Reading an antibody interface with a HIT domain protein, one side chain at a time

The target, a HIT domain-containing protein from Cryobacterium: MCHRVVTTLVVPKQHVKYLWDLHPDMAACLGVGLQRVARRLEDRLQPDGLTLFQSNRSAGWQTVFHAHFHLVPRSESDELVPSWTKRDGDYED

The starting antibody, heavy and light variable domains: VH: DVQLQESGPSLVKPSQTLSLTCSVTGDSEDIFVWSWIRKFPGNRLEYMGYVLDSGDTYYNPSLKSRISITRDTSKNQYYLDLNSVTTEDTATYYCANVLLEYWGQGTLVTVSA VL: DIVLTQSPATLSVTPGNSVSLSCRASQSIGLLLHWYQQKSHESPRLLIKYVALRDSGIPSRFRGRGRGTRFRLSINSVETEDFGMYFCQQDRGASPTFGGGTKLEIK

Predicted structure:
Amino acid sequence: MCHRVVTTLVVPKQHVKYLWDLHPDMAACLGVGLQRVARRLEDRLQPDGLTLFQSNRSAGWQTVFHAHFHLVPRSESDELVPSWTKRDGDYED
Amino acid sequence: DVQLQESGPSLVKPSQTLSLTCSVTGDSEDIFVWSWIRKFPGNRLEYMGYVLDSGDTYYNPSLKSRISITRDTSKNQYYLDLNSVTTEDTATYYCANVLLEYWGQGTLVTVSA
Amino acid sequence: DIVLTQSPATLSVTPGNSVSLSCRASQSIGLLLHWYQQKSHESPRLLIKYVALRDSGIPSRFRGRGRGTRFRLSINSVETEDFGMYFCQQDRGASPTFGGGTKLEIK
Repeated sequence: MCHRVVTTLVVPKQHVKYLWDLHPDMAACLGVGLQRVARRLEDRLQPDGLTLFQSNRSAGWQTVFHAHFHLVPRSESDELVPSWTKRDGDYED
Repeated sequence: DVQLQESGPSLVKPSQTLSLTCSVTGDSEDIFVWSWIRKFPGNRLEYMGYVLDSGDTYYNPSLKSRISITRDTSKNQYYLDLNSVTTEDTATYYCANVLLEYWGQGTLVTVSA
Repeated sequence: DIVLTQSPATLSVTPGNSVSLSCRASQSIGLLLHWYQQKSHESPRLLIKYVALRDSGIPSRFRGRGRGTRFRLSINSVETEDFGMYFCQQDRGASPTFGGGTKLEIK
């Protein structure tokens, strides 16, 4: 296959740092791999949402300089600590 | 499954080079980032750096002049070299794949005269 | 560098009670916040990745919440096996950093 799948990461086997350096054939194959992993996550987890992201360069939040894609299942219960603690005292509305 | 195991000396003298090996066993085909992390007395964790399958490296700026991380793909091993150690480098050293959630058992290295 | 501040430093709890551990980032880190458990004489164990996604085999009593700069790890009905250190880690900055840890100990 054109990629590796590790938990919720999809990683092209071509070593490139950035999305725009992918060979077009590799990019197309990777798109199919992303779709397959997303389908598996939906079938297995039925998440409330799914976030797909990929970062390029330090300003784009990249920390590992080999292109990699995150697919992150989300639930509505992963919000911030409830704001009611801000209400009980001197907290703002 | 993947297992990581650190090996190397447990005692190093100041000014010497600390050299550690991480041996990887199991199904590691999908691992592409190989990292070293250390834990100081007092429970502070420090990310030291990584090496990729390609040989490209990243080093924490606080260590950049002293650290080298390399990999031997034929042996499925990767290595940490930390030059010019002091007693402040006493820590438990872990190899890990940060993106893949696997950690070695750790090895305590004491730097003492 | 992005600083992660964990509080409290030590949290004493009787098994069966619930706790909440705090991690605050010095700047927004989006969803790039992970939680690790480290018991005595063991290596760190990934508990939760991307704020709220439990790693394989992690009991449902562990729950992560938050976004941006404020994050919490909740443990419902603490079990004796849960005592140890808990660390948050960010993965947005140039170098990953860890919080200082919260020690969860028996009351």

The site combines strands of the target, including Arg4, Leu9, Phe53, His70 and Val72, with loops that carry His15 and the stretch from Trp61 to His66. The heavy chain faces Arg4, His15, Val64 and Phe65, the light chain faces Trp61, Phe53, His70 and Val72, and both reach Thr63. Residues are numbered sequentially along each chain, not by an antibody scheme. All structures and outcomes here are computed, and none has been measured. Each mutant is built on the reference, the best design so far, and compared with it.

Changing heavy aspartate 53 to tryptophan is predicted to be severely damaging. In the reference, this CDR-H2 aspartate forms a salt bridge with the target's Arg4. Tryptophan removes the charge and adds a bulky ring, and the mutant has no reliable docked position. Either the lost pairing or the extra size could be responsible.

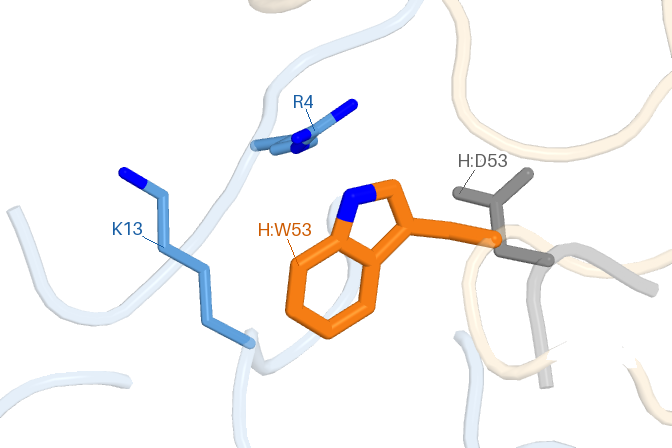
Heavy aspartate 53 to tryptophan near the target's Arg4 and Lys13, with the old side chain in gray, the new one in orange and target residues in blue. These views use one predicted model apiece and draw its polar contacts as dashes; the discussion ignores those that don't recur across predictions.

Next door, heavy leucine 52 to glutamine underperforms in silico. The leucine only grazes the target's His15, Val64, Phe65 and His66, yet with glutamine the complex can no longer be placed with confidence. A nonpolar side chain may suit this partly greasy spot better than an amide, or it may help hold CDR-H2 in shape.

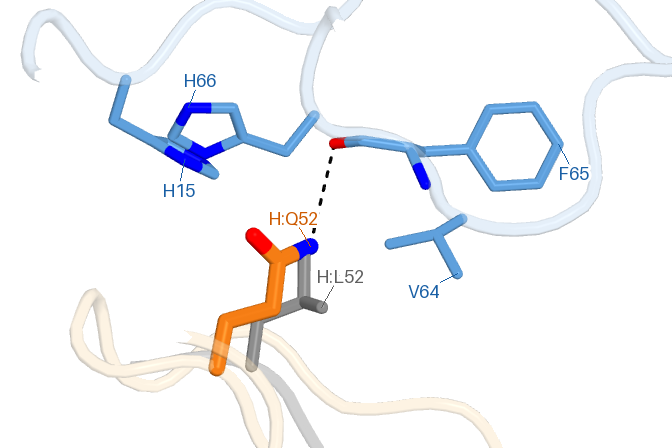
Heavy leucine 52 to glutamine, beside the target's His15, Val64, Phe65 and His66.

Heavy tyrosine 58 to arginine is predicted to be beneficial. The tyrosine has no consistent contact with the target, whereas arginine hydrogen bonds to the backbone of the target's Thr63 and lies against Phe65. Meanwhile heavy Tyr50 gives up its own bond to that Thr63 backbone, and light Asp91 gains packing against Thr63. The likely benefit is a long, flexible donor that reaches a loop the tyrosine leaves unused. This mutant becomes the reference.

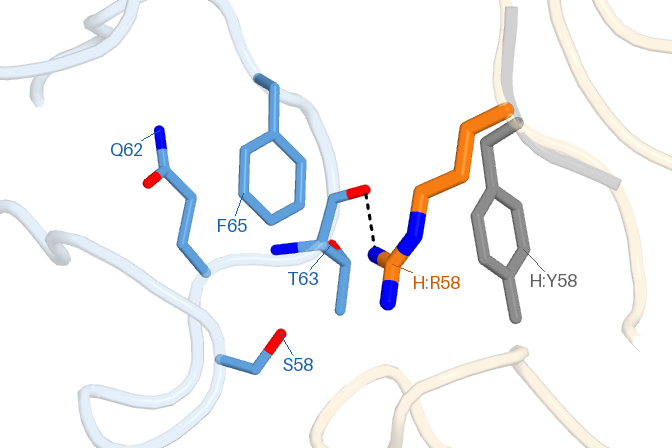
Heavy tyrosine 58 to arginine, with the target's Ser58, Gln62, Thr63 and Phe65.

The mutant taking light aspartate 91 to isoleucine underperforms by a wide margin in silico. From CDR-L3, the aspartate hydrogen bonds to the target's Thr63 and packs against it. Isoleucine has no polar group to offer the threonine, which probably helps explain why no dependable binding mode emerges.

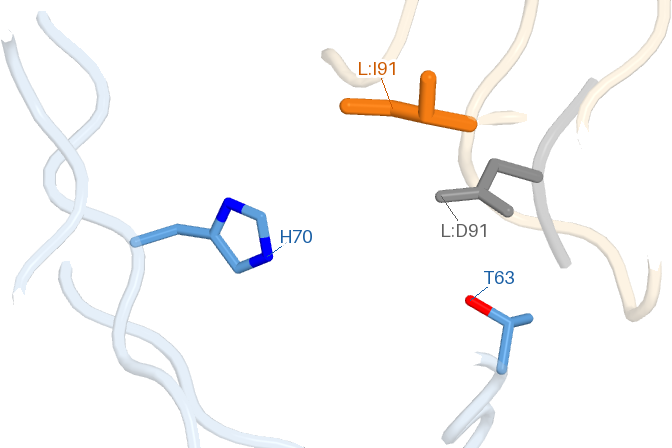
Light aspartate 91 to isoleucine, near the target's Thr63 and His70.

Heavy tyrosine 50 to isoleucine is predicted to be strongly deleterious. This tyrosine rests on the target's Val64 and hydrogen bonds to the backbone of Phe65. Isoleucine is hydrophobic too, but it is shorter and has no hydroxyl, and the mutant's placement on the target becomes uncertain.

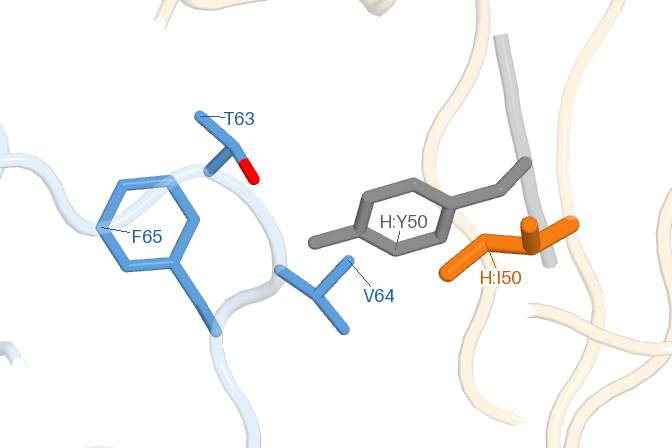
Heavy tyrosine 50 to isoleucine, facing the target's Thr63, Val64 and Phe65.

At the same position, heavy tyrosine 50 to arginine is predicted to be very damaging. Arginine has length and can donate hydrogen bonds, but no credible complex forms to replace the tyrosine's contacts with the target's Val64 and Phe65. A charged group is plausibly a poor substitute for a ring lying against valine.

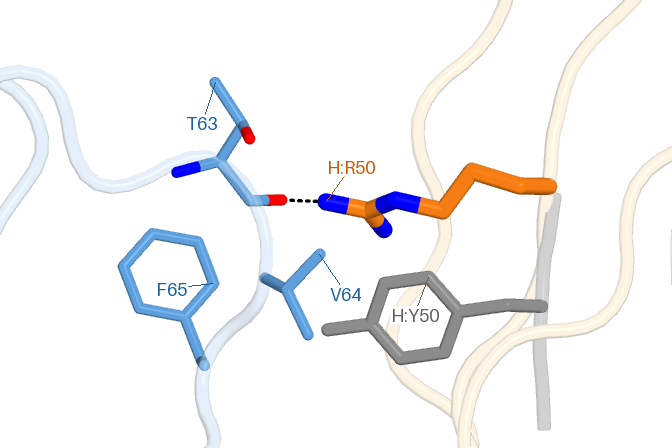
Heavy tyrosine 50 to arginine, with the target's Thr63, Val64 and Phe65.

With heavy serine 54 to alanine, the mutant outperforms the reference in silico. Serine both hydrogen bonds to the target's His15 and packs against it, while alanine keeps only the packing. The contacts alone do not explain the gain. One possibility is that the hydroxyl adds little once the cost of shedding its water is paid, especially as heavy Asp56 also bonds to His15. Alanine joins heavy Arg58 in the reference.

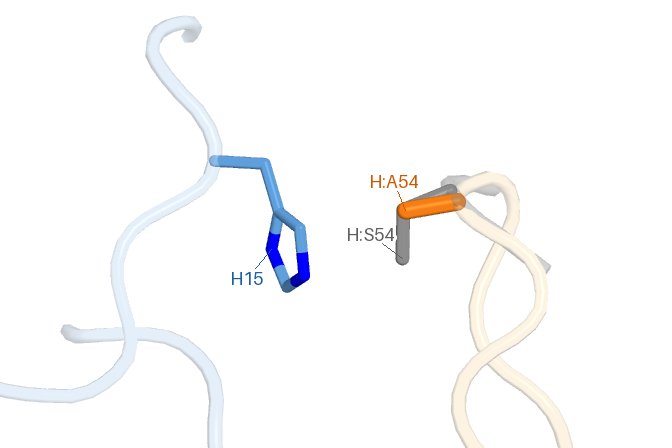
Heavy serine 54 to alanine, next to the target's His15.

Tried on this updated reference, heavy aspartate 53 to tryptophan is again predicted to be severely damaging. The aspartate still pairs with the target's Arg4, and the tryptophan mutant still lacks a trustworthy position. The changes at heavy 54 and 58 evidently do not make up for that swap.

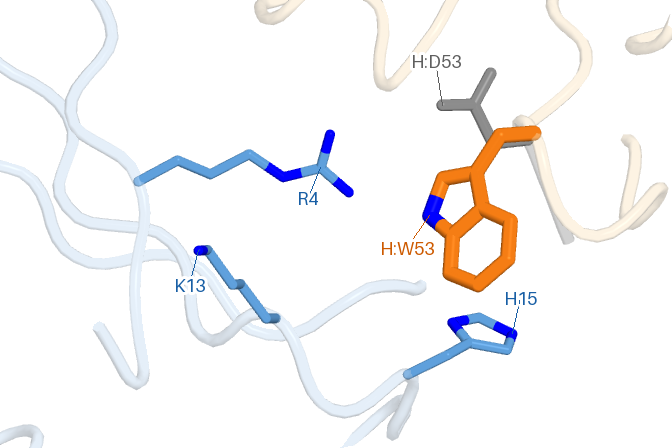
Heavy aspartate 53 to tryptophan, overlaid on the earlier design's pose, with the target's Arg4, Lys13 and His15.

Heavy tyrosine 50 to lysine underperforms badly in silico. The ring on the target's Val64 and the bond to the Phe65 backbone give way to a flexible, charged chain, and the docking is unresolved. Taken with isoleucine and arginine, this suggests that neither hydrophobicity nor a hydrogen bond donor is enough, and that the site favors tyrosine's combination of a flat ring and a polar tip.

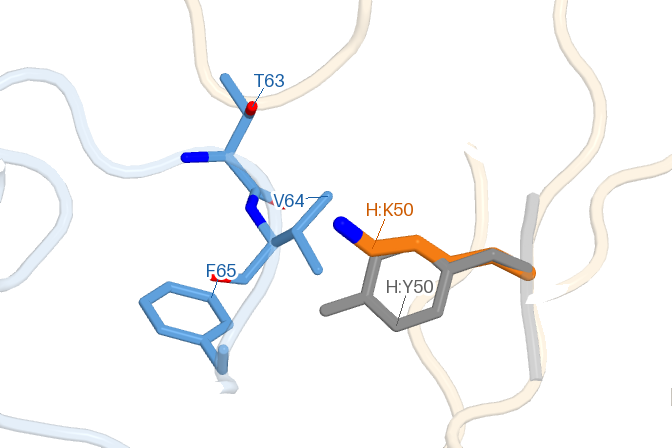
Heavy tyrosine 50 to lysine, overlaid on the earlier design's pose, with the target's Thr63, Val64 and Phe65.

In CDR-L1, light isoleucine 29 to leucine is predicted to be advantageous. Both side chains merely brush the target's Trp61, so the contacts offer no explanation. Moving the branch point may subtly adjust the loop that presents light Leu31 and Leu32, though that is conjecture. The leucine is carried forward in the reference.

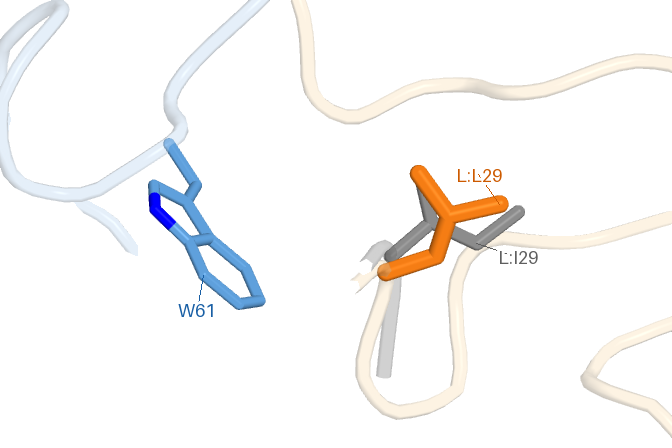
Light isoleucine 29 to leucine, near the target's Trp61.

Heavy threonine 57 to alanine is predicted to be neutral. Neither residue makes steady contact with the target, although heavy Asp56 and Arg58 on either side do. The threonine's hydroxyl and branching seem to matter little, and the reference stays as it is.

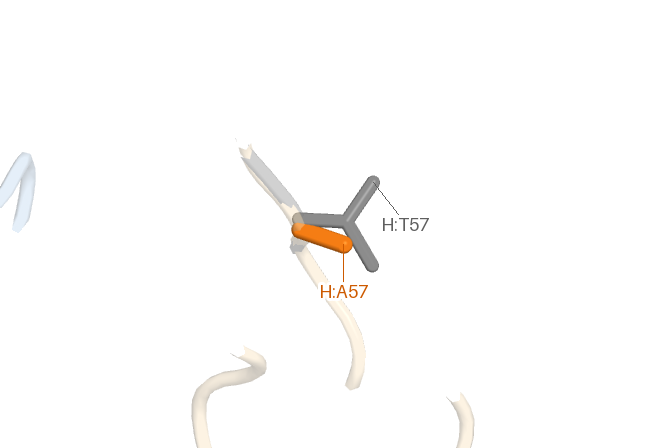
Heavy threonine 57 to alanine, with no target residue close enough to be drawn.

Light tyrosine 50 to glutamine is predicted to be highly deleterious. This CDR-L2 tyrosine packs against the target's Phe53, His70 and Val72 and also hydrogen bonds to His70. Glutamine could in principle make such a bond, but it lacks the broad ring that appears to suit this aromatic, nonpolar patch of the strands. The mutant yields no convincing arrangement with the target.

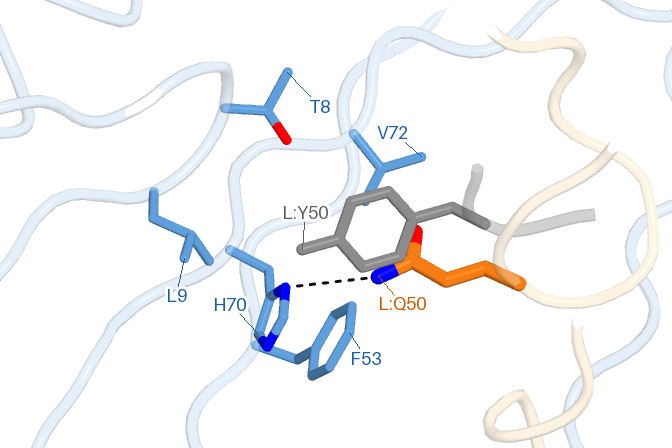
Light tyrosine 50 to glutamine, among the target's Thr8, Leu9, Phe53, His70 and Val72.

Heavy arginine 58 to lysine is predicted to be tolerated, with no real gain or loss. Lysine reproduces both the hydrogen bond to the target's Thr63 backbone and the packing on Phe65. What seems to count is a long chain ending in a positively charged donor, which both residues provide. The reference keeps arginine.

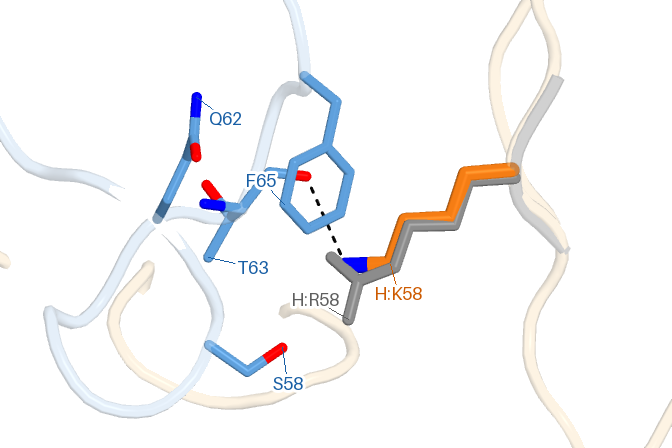
Heavy arginine 58 to lysine, with the target's Ser58, Gln62, Thr63 and Phe65.

Heavy tyrosine 50 to isoleucine, repeated on the current reference, once more underperforms sharply in silico. Without the tyrosine's packing on the target's Val64 and its bond to the Phe65 backbone, the complex remains ill defined. The gains elsewhere have apparently not made this residue dispensable.

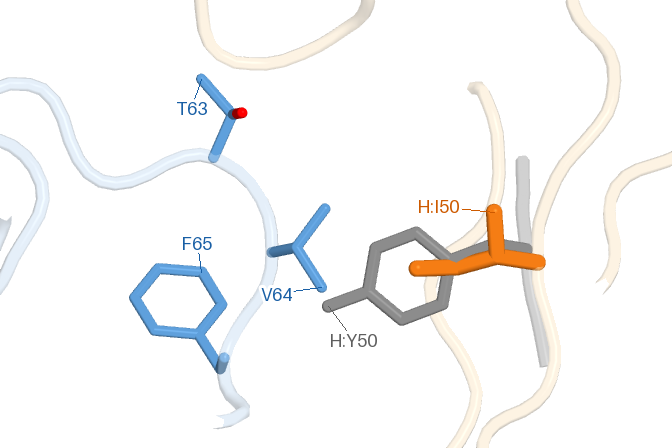
Heavy tyrosine 50 to isoleucine in the later background, beside the target's Thr63, Val64 and Phe65.

In CDR-H1, heavy isoleucine 31 to valine is predicted to be neutral. Either residue makes only glancing contact with the target's Arg4, so trimming a carbon alters little locally. A hydrogen bond appears between light Tyr50 and the target's Thr8, but brings no overall advantage, and the change is not kept.

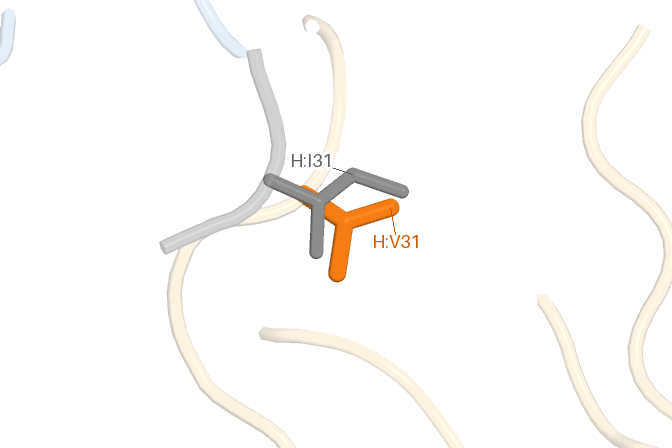
Heavy isoleucine 31 to valine, with no target residue near enough to be shown.

Light tyrosine 50 to methionine is predicted to be strongly damaging. Methionine still packs on the target's Phe53 and His70, but loses Val72 and the hydrogen bond to His70. The surroundings shift as well: light Leu31 leaves the target's Thr51, Val72 and Arg74 for Leu80, light Val51 also meets Leu80, and light Arg67 touches Val81. These new contacts do not compensate. As polar glutamine and nonpolar methionine both fall far short, this position probably needs the ring, and perhaps its hydroxyl too.

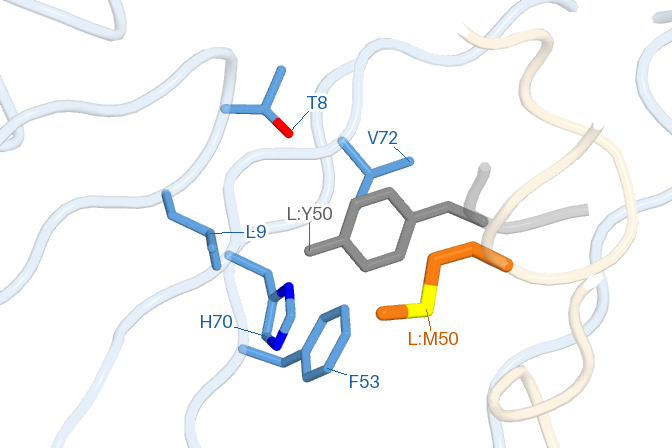
Light tyrosine 50 to methionine, with the target's Thr8, Leu9, Phe53, His70 and Val72.

The best design overall carries heavy tyrosine 58 to arginine, heavy serine 54 to alanine and light isoleucine 29 to leucine. It far outperforms the starting antibody in silico, although its predicted interface is only moderately confident. That interface also includes light framework contacts, with Lys49 bonding to the target's Thr7, and Arg63, Arg65, Gly66 and Arg72 lining the target loop from Ser77 to Leu80. No mutant tests these directly.

Its sequences are: VH: DVQLQESGPSLVKPSQTLSLTCSVTGDSEDIFVWSWIRKFPGNRLEYMGYVLDAGDTRYNPSLKSRISITRDTSKNQYYLDLNSVTTEDTATYYCANVLLEYWGQGTLVTVSA VL: DIVLTQSPATLSVTPGNSVSLSCRASQSLGLLLHWYQQKSHESPRLLIKYVALRDSGIPSRFRGRGRGTRFRLSINSVETEDFGMYFCQQDRGASPTFGGGTKLEIK

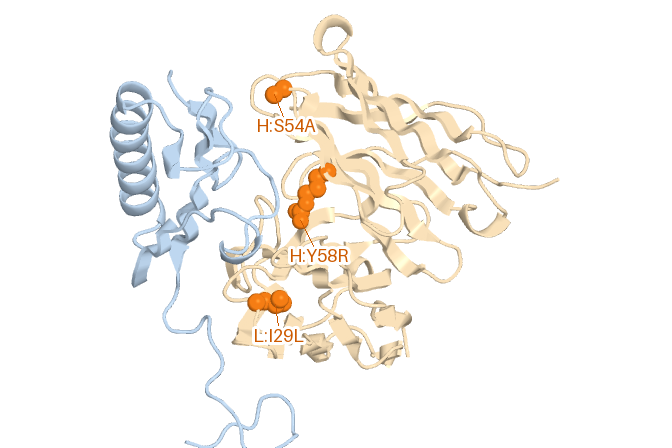
The whole final complex, with the target in pale blue, the antibody in pale orange and side chains that differ from the start as orange spheres.

For this target, the predictions favor a tyrosine at position 50 of each chain, the heavy one against the target's Val64 and Phe65 backbone, the light one against Phe53, His70 and Val72. They favor aspartate at heavy 53 to pair with the target's Arg4, and at light 91 to bond with Thr63. Heavy 58 does best with arginine or lysine reaching the target's Thr63 and Phe65, and heavy 54 with a small, nonpolar alanine beside His15. Leucine is preferred at heavy 52 and light 29 despite scant contact, while heavy 31 and 57 tolerate modest trimming. The changes they disfavor are nonaromatic replacements for either tyrosine, large hydrophobic residues in place of those aspartates, and a polar amide at heavy 52.